# Substitutions in a minibinder against a Burkholderiaceae porin domain-containing protein

The target was a porin domain-containing protein from Burkholderiaceae.

Target sequence: MVKRRSIGAACLLACVGAAHAAGNSLQIYGTVDDGLTYVSNQGGGRLFKMDAGIGQPDRFGIKGREDLGGGLAAVFQLEQGFNTSSGALINSGVEWNRQAWVGLASDRLGTVSIGHQTDFMQDVSIRFSNGFWQHNLYAYHPGNLDNLANSSQIDNAVKWNSTSFHGLTGGLMYGFAGGNAQGRTAGAYLKYDNGALSMAATYVSINKRTFDFSSRLGISSIFGQSALSATNLFKSDAVNNTGIGASYRISSRWNVHALYTRSEVRAPGGSGNMFNYDVGTEYRVTEANALTLGYSYSSFNHTHYNQIEAGDLYSFSKRTQLQAQVTYIGATGNNHAASYPIGASSNHDQMLLRVGMYHSF

Starting binder sequence: MRRDYIYYKYKGKLFRAENIQIESGNIVDFTINVLDADSWEILEEVKIEYPGAFDLELVAASDDGYLFFLLDNQLFRLKI

Folding the sequences together gives this model.
């Protein structure tokens, strides 16, 4: 028989008694991740490489909170991404490429934040994906059109996240178009948490998003655009992402999850959809050791992808984890197998074997 | 996005916290499970709603029924 209760900040303060409750904070934090990956076929060749940021994105950040009294706080976050294998910034010339924002948090009304921020596919829908549950970037979807792997952030964004009301939370966001070449963004989500069950629905529309379809999917011509390459990116009028997902804790050791995403790509020369169906499970053998298994089916541009991954996650602590992972993707139709972010094989198959590690501070 | 589990054993019970760090860093709901240390049966589930908190650590438990934990390096206790 499971007893469940929820304790809010005000109630928690009364329960804590002599301990310090809400206050000011400033934290330096980060994650350092690297590993060794065997790739069976990348552009026709076998490859043994050091591949950083697969278990967790490499990042360094500063976040802070100032208590303003009356249940109100000022908050901010600055976060950069880097490559542990080379020491390079992920986005050269951009100091805080992952996040840079300031906001006000209210115990009653939620949080409003302004700045350079993630979209709700990353904030909400990702929680039901194989990539999230397995700590495996290769387990996201080909091409990352649904942005679960956070390849695109939203400039000039205002974001609101509600507080929880009987397990229900929601949010709205809007990104202004500006001189940064990015078009406007609009998004919303609704999330429900009740005991062992978590579920959510998310929608995000992004104008003028570009894609490297050549490097990521091996596509050189689509929707009226040709000669696509790493230096001639596909230019959309809009990408509309939908996410619907759920997770369920069957027992203290056993979790299952599923996610549907749809990415509608619109351009002057045509439009199309990518569908992703993503299901998986996690079984905790011990406090330190979890086994994962996932499957996804994707369809885009007359190509059908079937992807399966399995992993063994070993945690020395909450901060340090080893991963051993196998990822396979098979493709039928127009295009070759292509795991994100590896990109296309020369045939219909691609296998990835990785051993990796991260440490978080 | 990171998902971590934090464990603390005390006198036949296993306290477990799920720490989900969202990229935005704004909102984290923390769930603490009290498990039987041998069977892993969930005996109690406590959801902690603390807007703006980012990180949780389990520190200790006491014989008089308190669980001590940190939220963003601030110490709290919870009657279990």
């Amino acid at each position: 028989m499971v007893k469940r209760r929820s304790i809010g900040a005000a109630c928690l303060l009364a329960c804590v008694g002599a301990a310090h409750a809400a206050g000011n904070s400033l934290q330096i934090y980060g994650t350092v991740d690297d590993g060794l990956t065997y790739v069976s076929n990348q552009g026709g060749g076998r490859l043994f490489k050091m591949d950083a940021g697969i278990g967790q994105p490499d990042r360094f950040g500063i976040k802070g909170r100032e208590d303003l009294g009356g249940g109100l706080a000022a908050v901010f976050q600055l976060e950069q991404g880097f490559n542990t294998s080379s020491g390079a910034l992920i986005n050269s010339g951009v100091e805080w490429n992952r996040q840079a924002w300031v906001g006000l948090a209210s115990d009653r009304l939620g949080t409003v934040s302004i700045g350079h921020q993630t979209d709700f596919m990353q904030d909400v829908s990702i929680r039901f994906s194989n990539g999230f549950w397995q700590h495996n970037l290769y387990a996201y979807h080909p091409g990352n059109l649904d942005n679960l792997a956070n390849s695109s952030q939203i400039d000039n964004a205002v974001k609101w996240n509600s507080t929880s009301f009987h397990g229900l939370t929601g949010g709205l966001m809007y990104g202004f178009a500006g001189g940064n070449a990015q078009g406007r963004t609009a998004g919303a989500y609704l999330k429900y948490d009740n005991g062992a069950l978590s579920m959510a629905a998310t929608y995000v529309s992004i104008n003028k998003r570009t894609f490297d379809f050549s490097s990521r999917l091996g596509i050189s011509s689509i929707f009226g655009q040709s000669a696509l390459s790493a230096t001639n990116l596909f230019k959309s009028d809009a990408v509309n992402n939908t996410g619907i997902g759920a997770s369920y804790r069957i027992s203290s050791r056993w979790n299952v999850h599923a996610l549907y995403t749809r990415s509608e790509v619109r351009a002057p020369g045509g439009s199309g959809n990518m569908f992703n169906y993503d299901v998986g499970t996690e079984y905790r053998v011990t406090e330190a050791n979890a086994l994962t298994l996932g499957y996804s089916y994707s369809s885009f541009n007359h190509t059908h992808y079937n992807q399966i991954e399995a992993g063994d996650l070993y945690s020395f602590s909450k901060r340090t984890q080893l991963q051993a992972q196998v990822t396979y993707i098979g493709a039928t139709g127009n295009n070759h197998a292509a795991s994100y972010p590896i990109g296309a094989s020369s045939n219909h198959d691609q296998m990835l074997l990785r051993v990796g590690m991260y440490h978080s501070f | 996005m990171r998902r971590d589990y934090i464990y603390y054993k005390y006198k036949g019970k296993l306290f477990r916290a799920e720490n989900i760090q969202i990229e935005s860093g704004n909102i984290v709901d923390f769930t603490i499970n009290v498990l039987d240390a041998d069977s892993w049966e969930i005996l109690e589930e406590v959801k902690i709603e603390y807007p703006g908190a980012f990180d949780l650590e389990l520190v200790a438990a006491s014989d008089d029924g308190y669980l001590f934990f940190l939220l963003d390096n601030q110490l709290f206790r919870l009657k279990i």

All structures and changes in binding were predicted by computation, and none was checked by measurement.

## Lysine in place of Leu43

The Lys43 mutant ranked level with the starting binder, which remained the running best. Leu43, on the binder's fourth strand, had only grazed the target's first few residues. Lysine made a backbone hydrogen bond with target Lys3, a contact that requires no particular side chain.

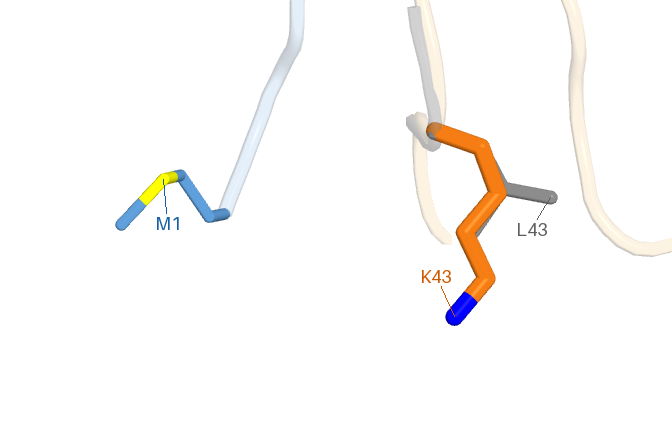
Lysine in place of Leu43 near target Met1, with the old side chain gray, the new one orange and target residues blue. These views use one predicted model apiece and draw its polar contacts as dashes; the text goes by what most predictions agree on, which may be fewer bonds.

## Arginine in place of Glu23, aspartate in place of Glu41, methionine in place of Lys79

Together these substitutions left the score essentially unchanged. On the binder's second strand, Glu23 had formed a salt bridge with target Arg98 and hydrogen bonds with Gln99 and Gln122. Arginine lost these and lay near the like-charged target Arg127. Loop position 41 stayed peripheral, and position 79 kept its backbone bond to target Arg5. A new salt bridge from binder Asp4 to target Arg284 may have offset the losses.

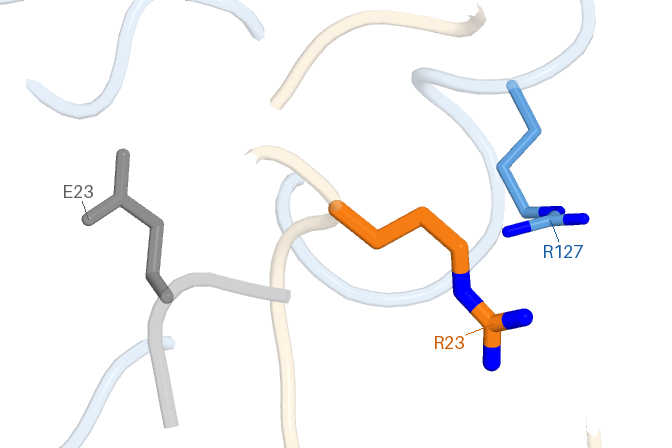
Arginine in place of Glu23 near target Arg127, with the old binder laid onto the new pose.

## Tryptophan in place of Phe54

The Trp54 mutant was neither superior nor inferior by the score. Both aromatic rings packed against target Lys63 from a binder loop, so the extra bulk apparently added little.

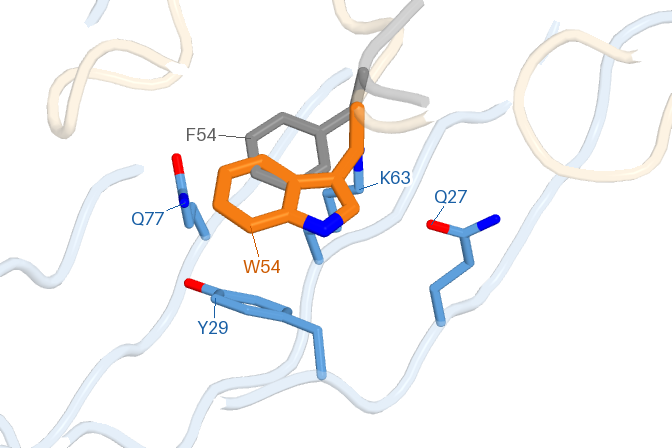
Tryptophan in place of Phe54, with target Gln27, Tyr29, Lys63 and Gln77.

## Aspartate in place of Glu49

Shortening this fourth-strand side chain made no appreciable difference to the ranking. Either acid paired with target Ile7 and Ala9 through backbone hydrogen bonds, which probably explained the tolerance.

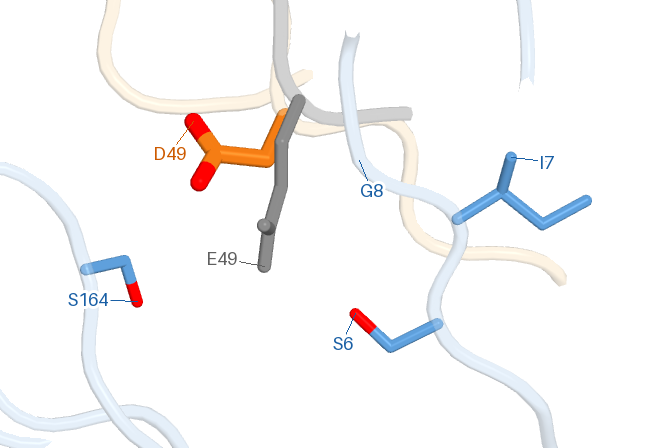
Aspartate in place of Glu49, with target Ser6, Ile7, Gly8 and Ser164.

## Aspartate in place of Glu23

With Asp23, the modelled interface held steady. The shorter acid preserved the salt bridge to target Arg98 and the hydrogen bonds to Gln99 and Gln122, adding some packing on the latter.

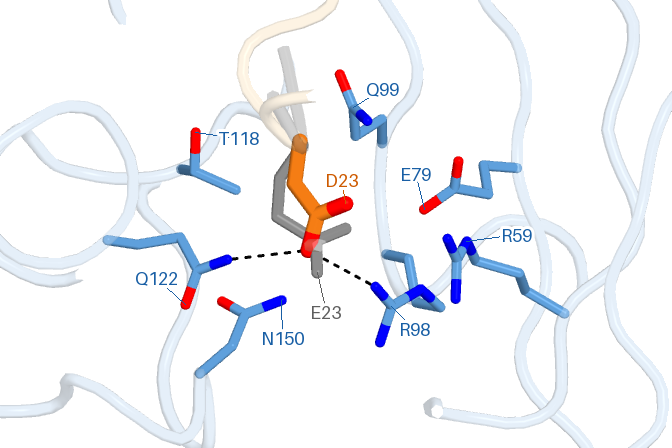
Aspartate in place of Glu23, with target residues including Glu79, Arg98, Gln99 and Gln122.

## Asparagine in place of Leu35

The Asn35 mutant ranked far lower than the running best. Leucine, on the binder's third strand, had packed against target Ser252, whereas asparagine hydrogen-bonded to it. Binder Leu14 also lost its packing on target Glu287. A polar group must shed water to enter an interface, and one hydrogen bond may have been poor compensation for that cost and the lost nonpolar contact.

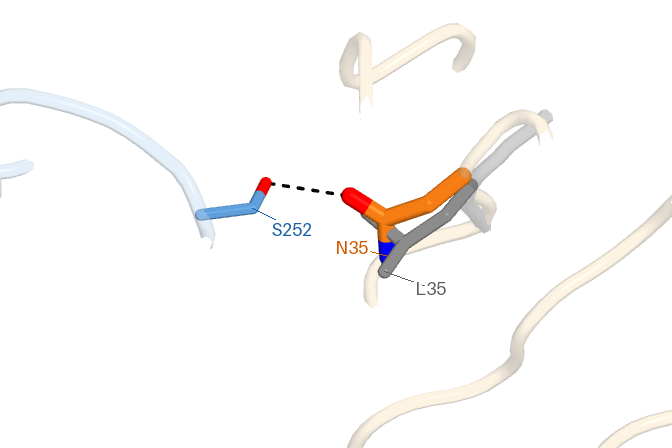
Asparagine in place of Leu35 beside target Ser252.

## Serine in place of Lys47

Serine tied with lysine in the ranking. This fourth-strand position kept its backbone bonds to target Arg5 and Ile7 and its packing on Ser6, suggesting that lysine's length and charge were dispensable.

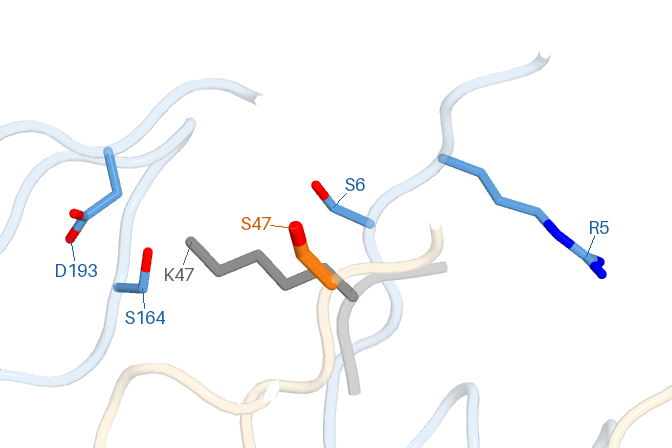
Serine in place of Lys47, with target Arg5, Ser6, Ser164 and Asp193.

## Glutamine in place of Ile22, methionine in place of Leu43, arginine in place of Tyr50

This triple mutant scored about the same as the running best, still the starting binder. Second-strand position 22 exchanged packing on target Asp123 for a hydrogen bond to its backbone, and Met43 paired with the backbone of target Lys3. In a binder loop, Arg50 kept tyrosine's contact with target Ala9 but lost Ala22 and approached the like-charged Arg65. Gains and losses may have cancelled.

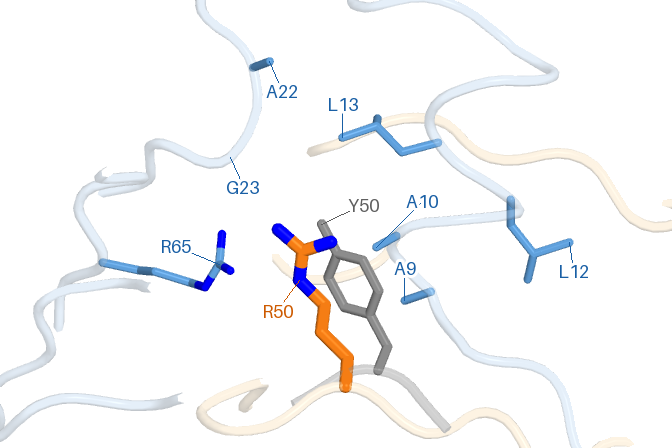
Arginine in place of Tyr50, with target residues including Ala9, Ala22 and Arg65.

## Leucine in place of Asn33

With Leu33, the modelled interface improved, and this mutant became the running best. Asparagine, on the binder's third strand, had made no lasting contact. Leucine packed against target Arg249, plausibly because an arginine's hydrocarbon stem offers a nonpolar surface despite its charged tip. Binder Glu45 also gained packing on target Gly195.

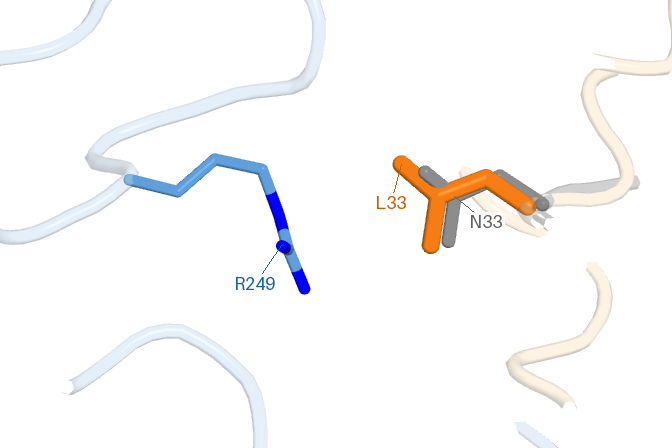
Leucine in place of Asn33 beside target Arg249.

## Lysine in place of Leu35

The Lys35 mutant was far inferior by the score. Lysine still packed on target Ser252 and added a salt bridge to Glu287, but binder Tyr7 and Arg16 lost their hydrogen bonds to target Arg284 and Ser252, respectively. As with asparagine, a new polar interaction seemed a poor exchange for leucine's fit.

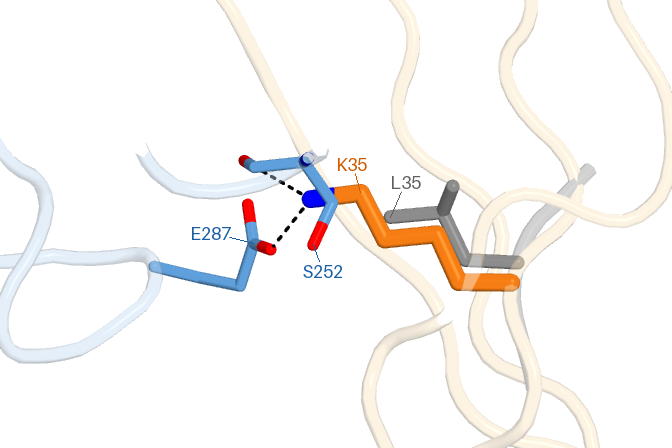
Lysine in place of Leu35, with target Ser252 and Glu287.

## Glutamate in place of Trp40, lysine in place of Glu44, alanine in place of Glu45

The modelled interface deteriorated with these substitutions, and the binder shifted. Loop residue Trp40 had packed across target Ser252, Arg253, Arg284, Thr286 and Glu287. Glutamate retained the backbone bond to Ser252 but packed only on Arg253, with which it formed a salt bridge. Fourth-strand positions 44 and 45 lost all steady contact, including salt bridges to target Arg4, Arg5 and Arg249. No single substitution could be assigned the blame.

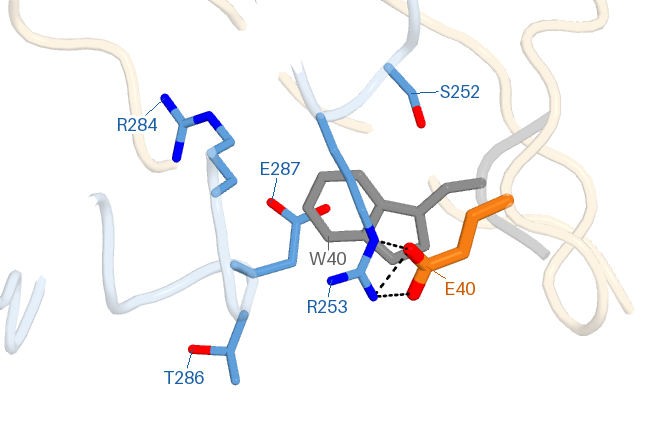
Glutamate in place of Trp40, with target Ser252, Arg253, Arg284, Thr286 and Glu287.

## Tyrosine in place of Leu35

The Tyr35 mutant ranked lower than the running best. Tyrosine packed on target Ser252 as leucine had, while binder Phe69 lost contact with target Leu12. These contacts did not clearly explain the decline, although a bulky, polar-tipped ring may have fitted less well.

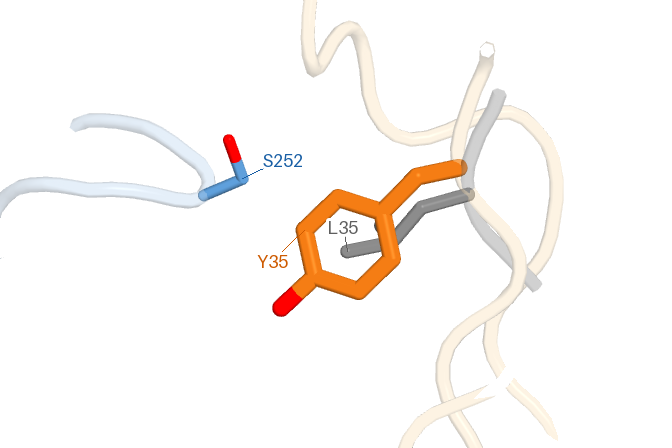
Tyrosine in place of Leu35 beside target Ser252.

## Isoleucine in place of Leu35, lysine in place of Leu43, asparagine in place of Asp72

This combination was superior by the score and became the running best, retaining Leu33. Isoleucine preserved aliphatic packing on target Ser252, and position 43 kept its backbone bond to target Lys3. Loop position 72 barely reached the target with either side chain. Elsewhere, binder Gln21 and Ile22 gained hydrogen bonds to target Phe361 and Arg59, respectively. Lys43 alone had earlier been neutral, but the source of this gain remained unresolved.

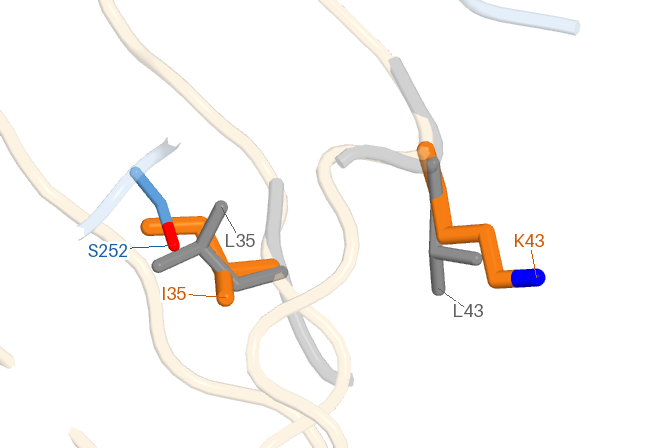
Lysine in place of Leu43 and isoleucine in place of Leu35, with target Ser252.

## Valine in place of Ile48

With Val48, the modelled interface deteriorated. Isoleucine, on the binder's fourth strand, had packed against Leu12 in a target helix. Valine, one carbon smaller, only brushed target Ile7 and Leu12, suggesting that it was too short to fill this hydrophobic contact.

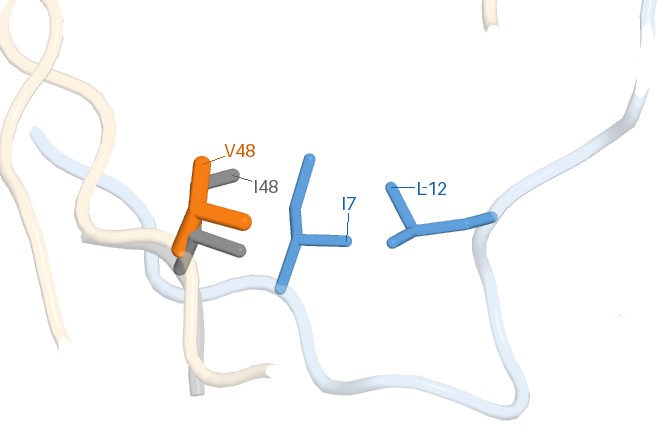
Valine in place of Ile48, with target Ile7 and Leu12.

## Glutamine in place of Ile27

The Gln27 mutant ranked higher and became the running best. Isoleucine, on the binder's third strand, had lacked a steady partner. Glutamine packed on target Asp123 and hydrogen-bonded to Asn161 and Tyr189, polar partners suited to an amide. The binder also shifted, gaining a salt bridge from its Arg3 to target Glu282, so the benefit may have extended beyond the local bonds.

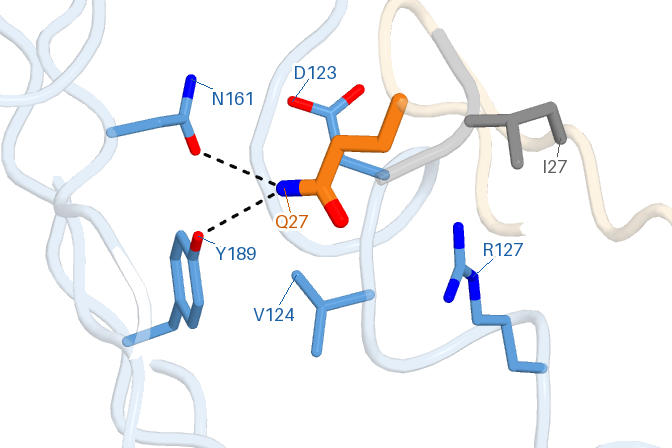
Glutamine in place of Ile27, with target Asp123, Val124, Arg127, Asn161 and Tyr189 and the old binder laid onto the new pose.

## Lysine in place of Tyr7, asparagine in place of Asp29, glutamine in place of Ile35

This mutant ranked far lower than the running best. On the binder's first strand, Tyr7 had hydrogen-bonded to target Glu287; lysine packed on that residue and bonded to its backbone. Neutralizing third-strand Asp29 removed salt bridges to target Arg127 and Lys191, while Gln35 scarcely reached target Ser252. Both losses were plausible causes, but their effects could not be separated.

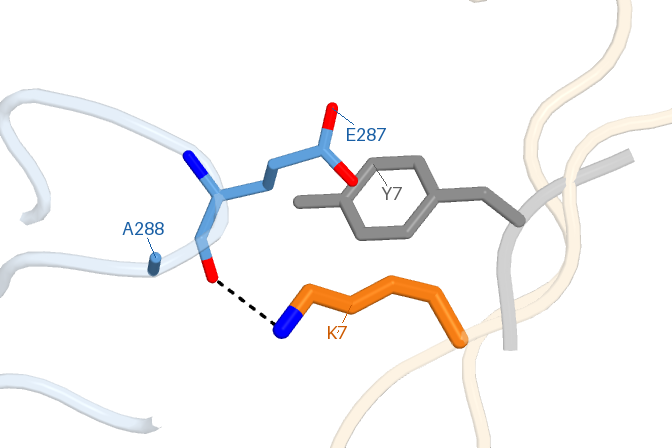
Lysine in place of Tyr7, with target Glu287 and Ala288 and the old binder laid onto the new pose.

## The final design and the target's preferences

The overall best carried Gln27, Leu33, Ile35, Lys43 and Asn72. It ranked far higher than the starting binder, and its interface was predicted with confidence.

Final binder sequence: MRRDYIYYKYKGKLFRAENIQIESGNQVDFTILVIDADSWEIKEEVKIEYPGAFDLELVAASDDGYLFFLLNNQLFRLKI

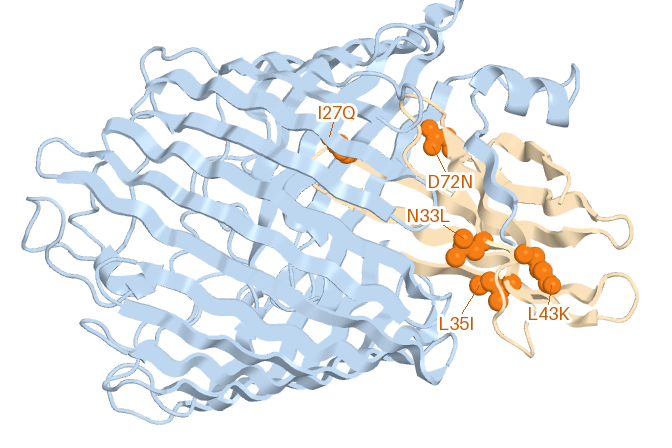
The final complex, with the target pale blue, the binder pale orange and side chains that differ from the start as orange spheres.

The predictions favored a binder whose fourth strand paired with the target's N-terminal backbone at positions 43, 45, 47 and 49; the side chains tried at 43, 47 and 49 mattered little. Single substitutions supported leucine at 33 against target Arg249, isoleucine at 48 against target Leu12, and glutamine at 27 beside target Asn161 and Tyr189. Position 35, against target Ser252, fared best with leucine or isoleucine.

On less direct evidence from combined substitutions, the predictions also favored keeping the binder's broad Trp40 ring and its acids at 29, 44 and 45, which met basic target residues. They argued against shortening position 48 and against polar, charged or aromatic side chains at 35, even those offering a new hydrogen bond or salt bridge.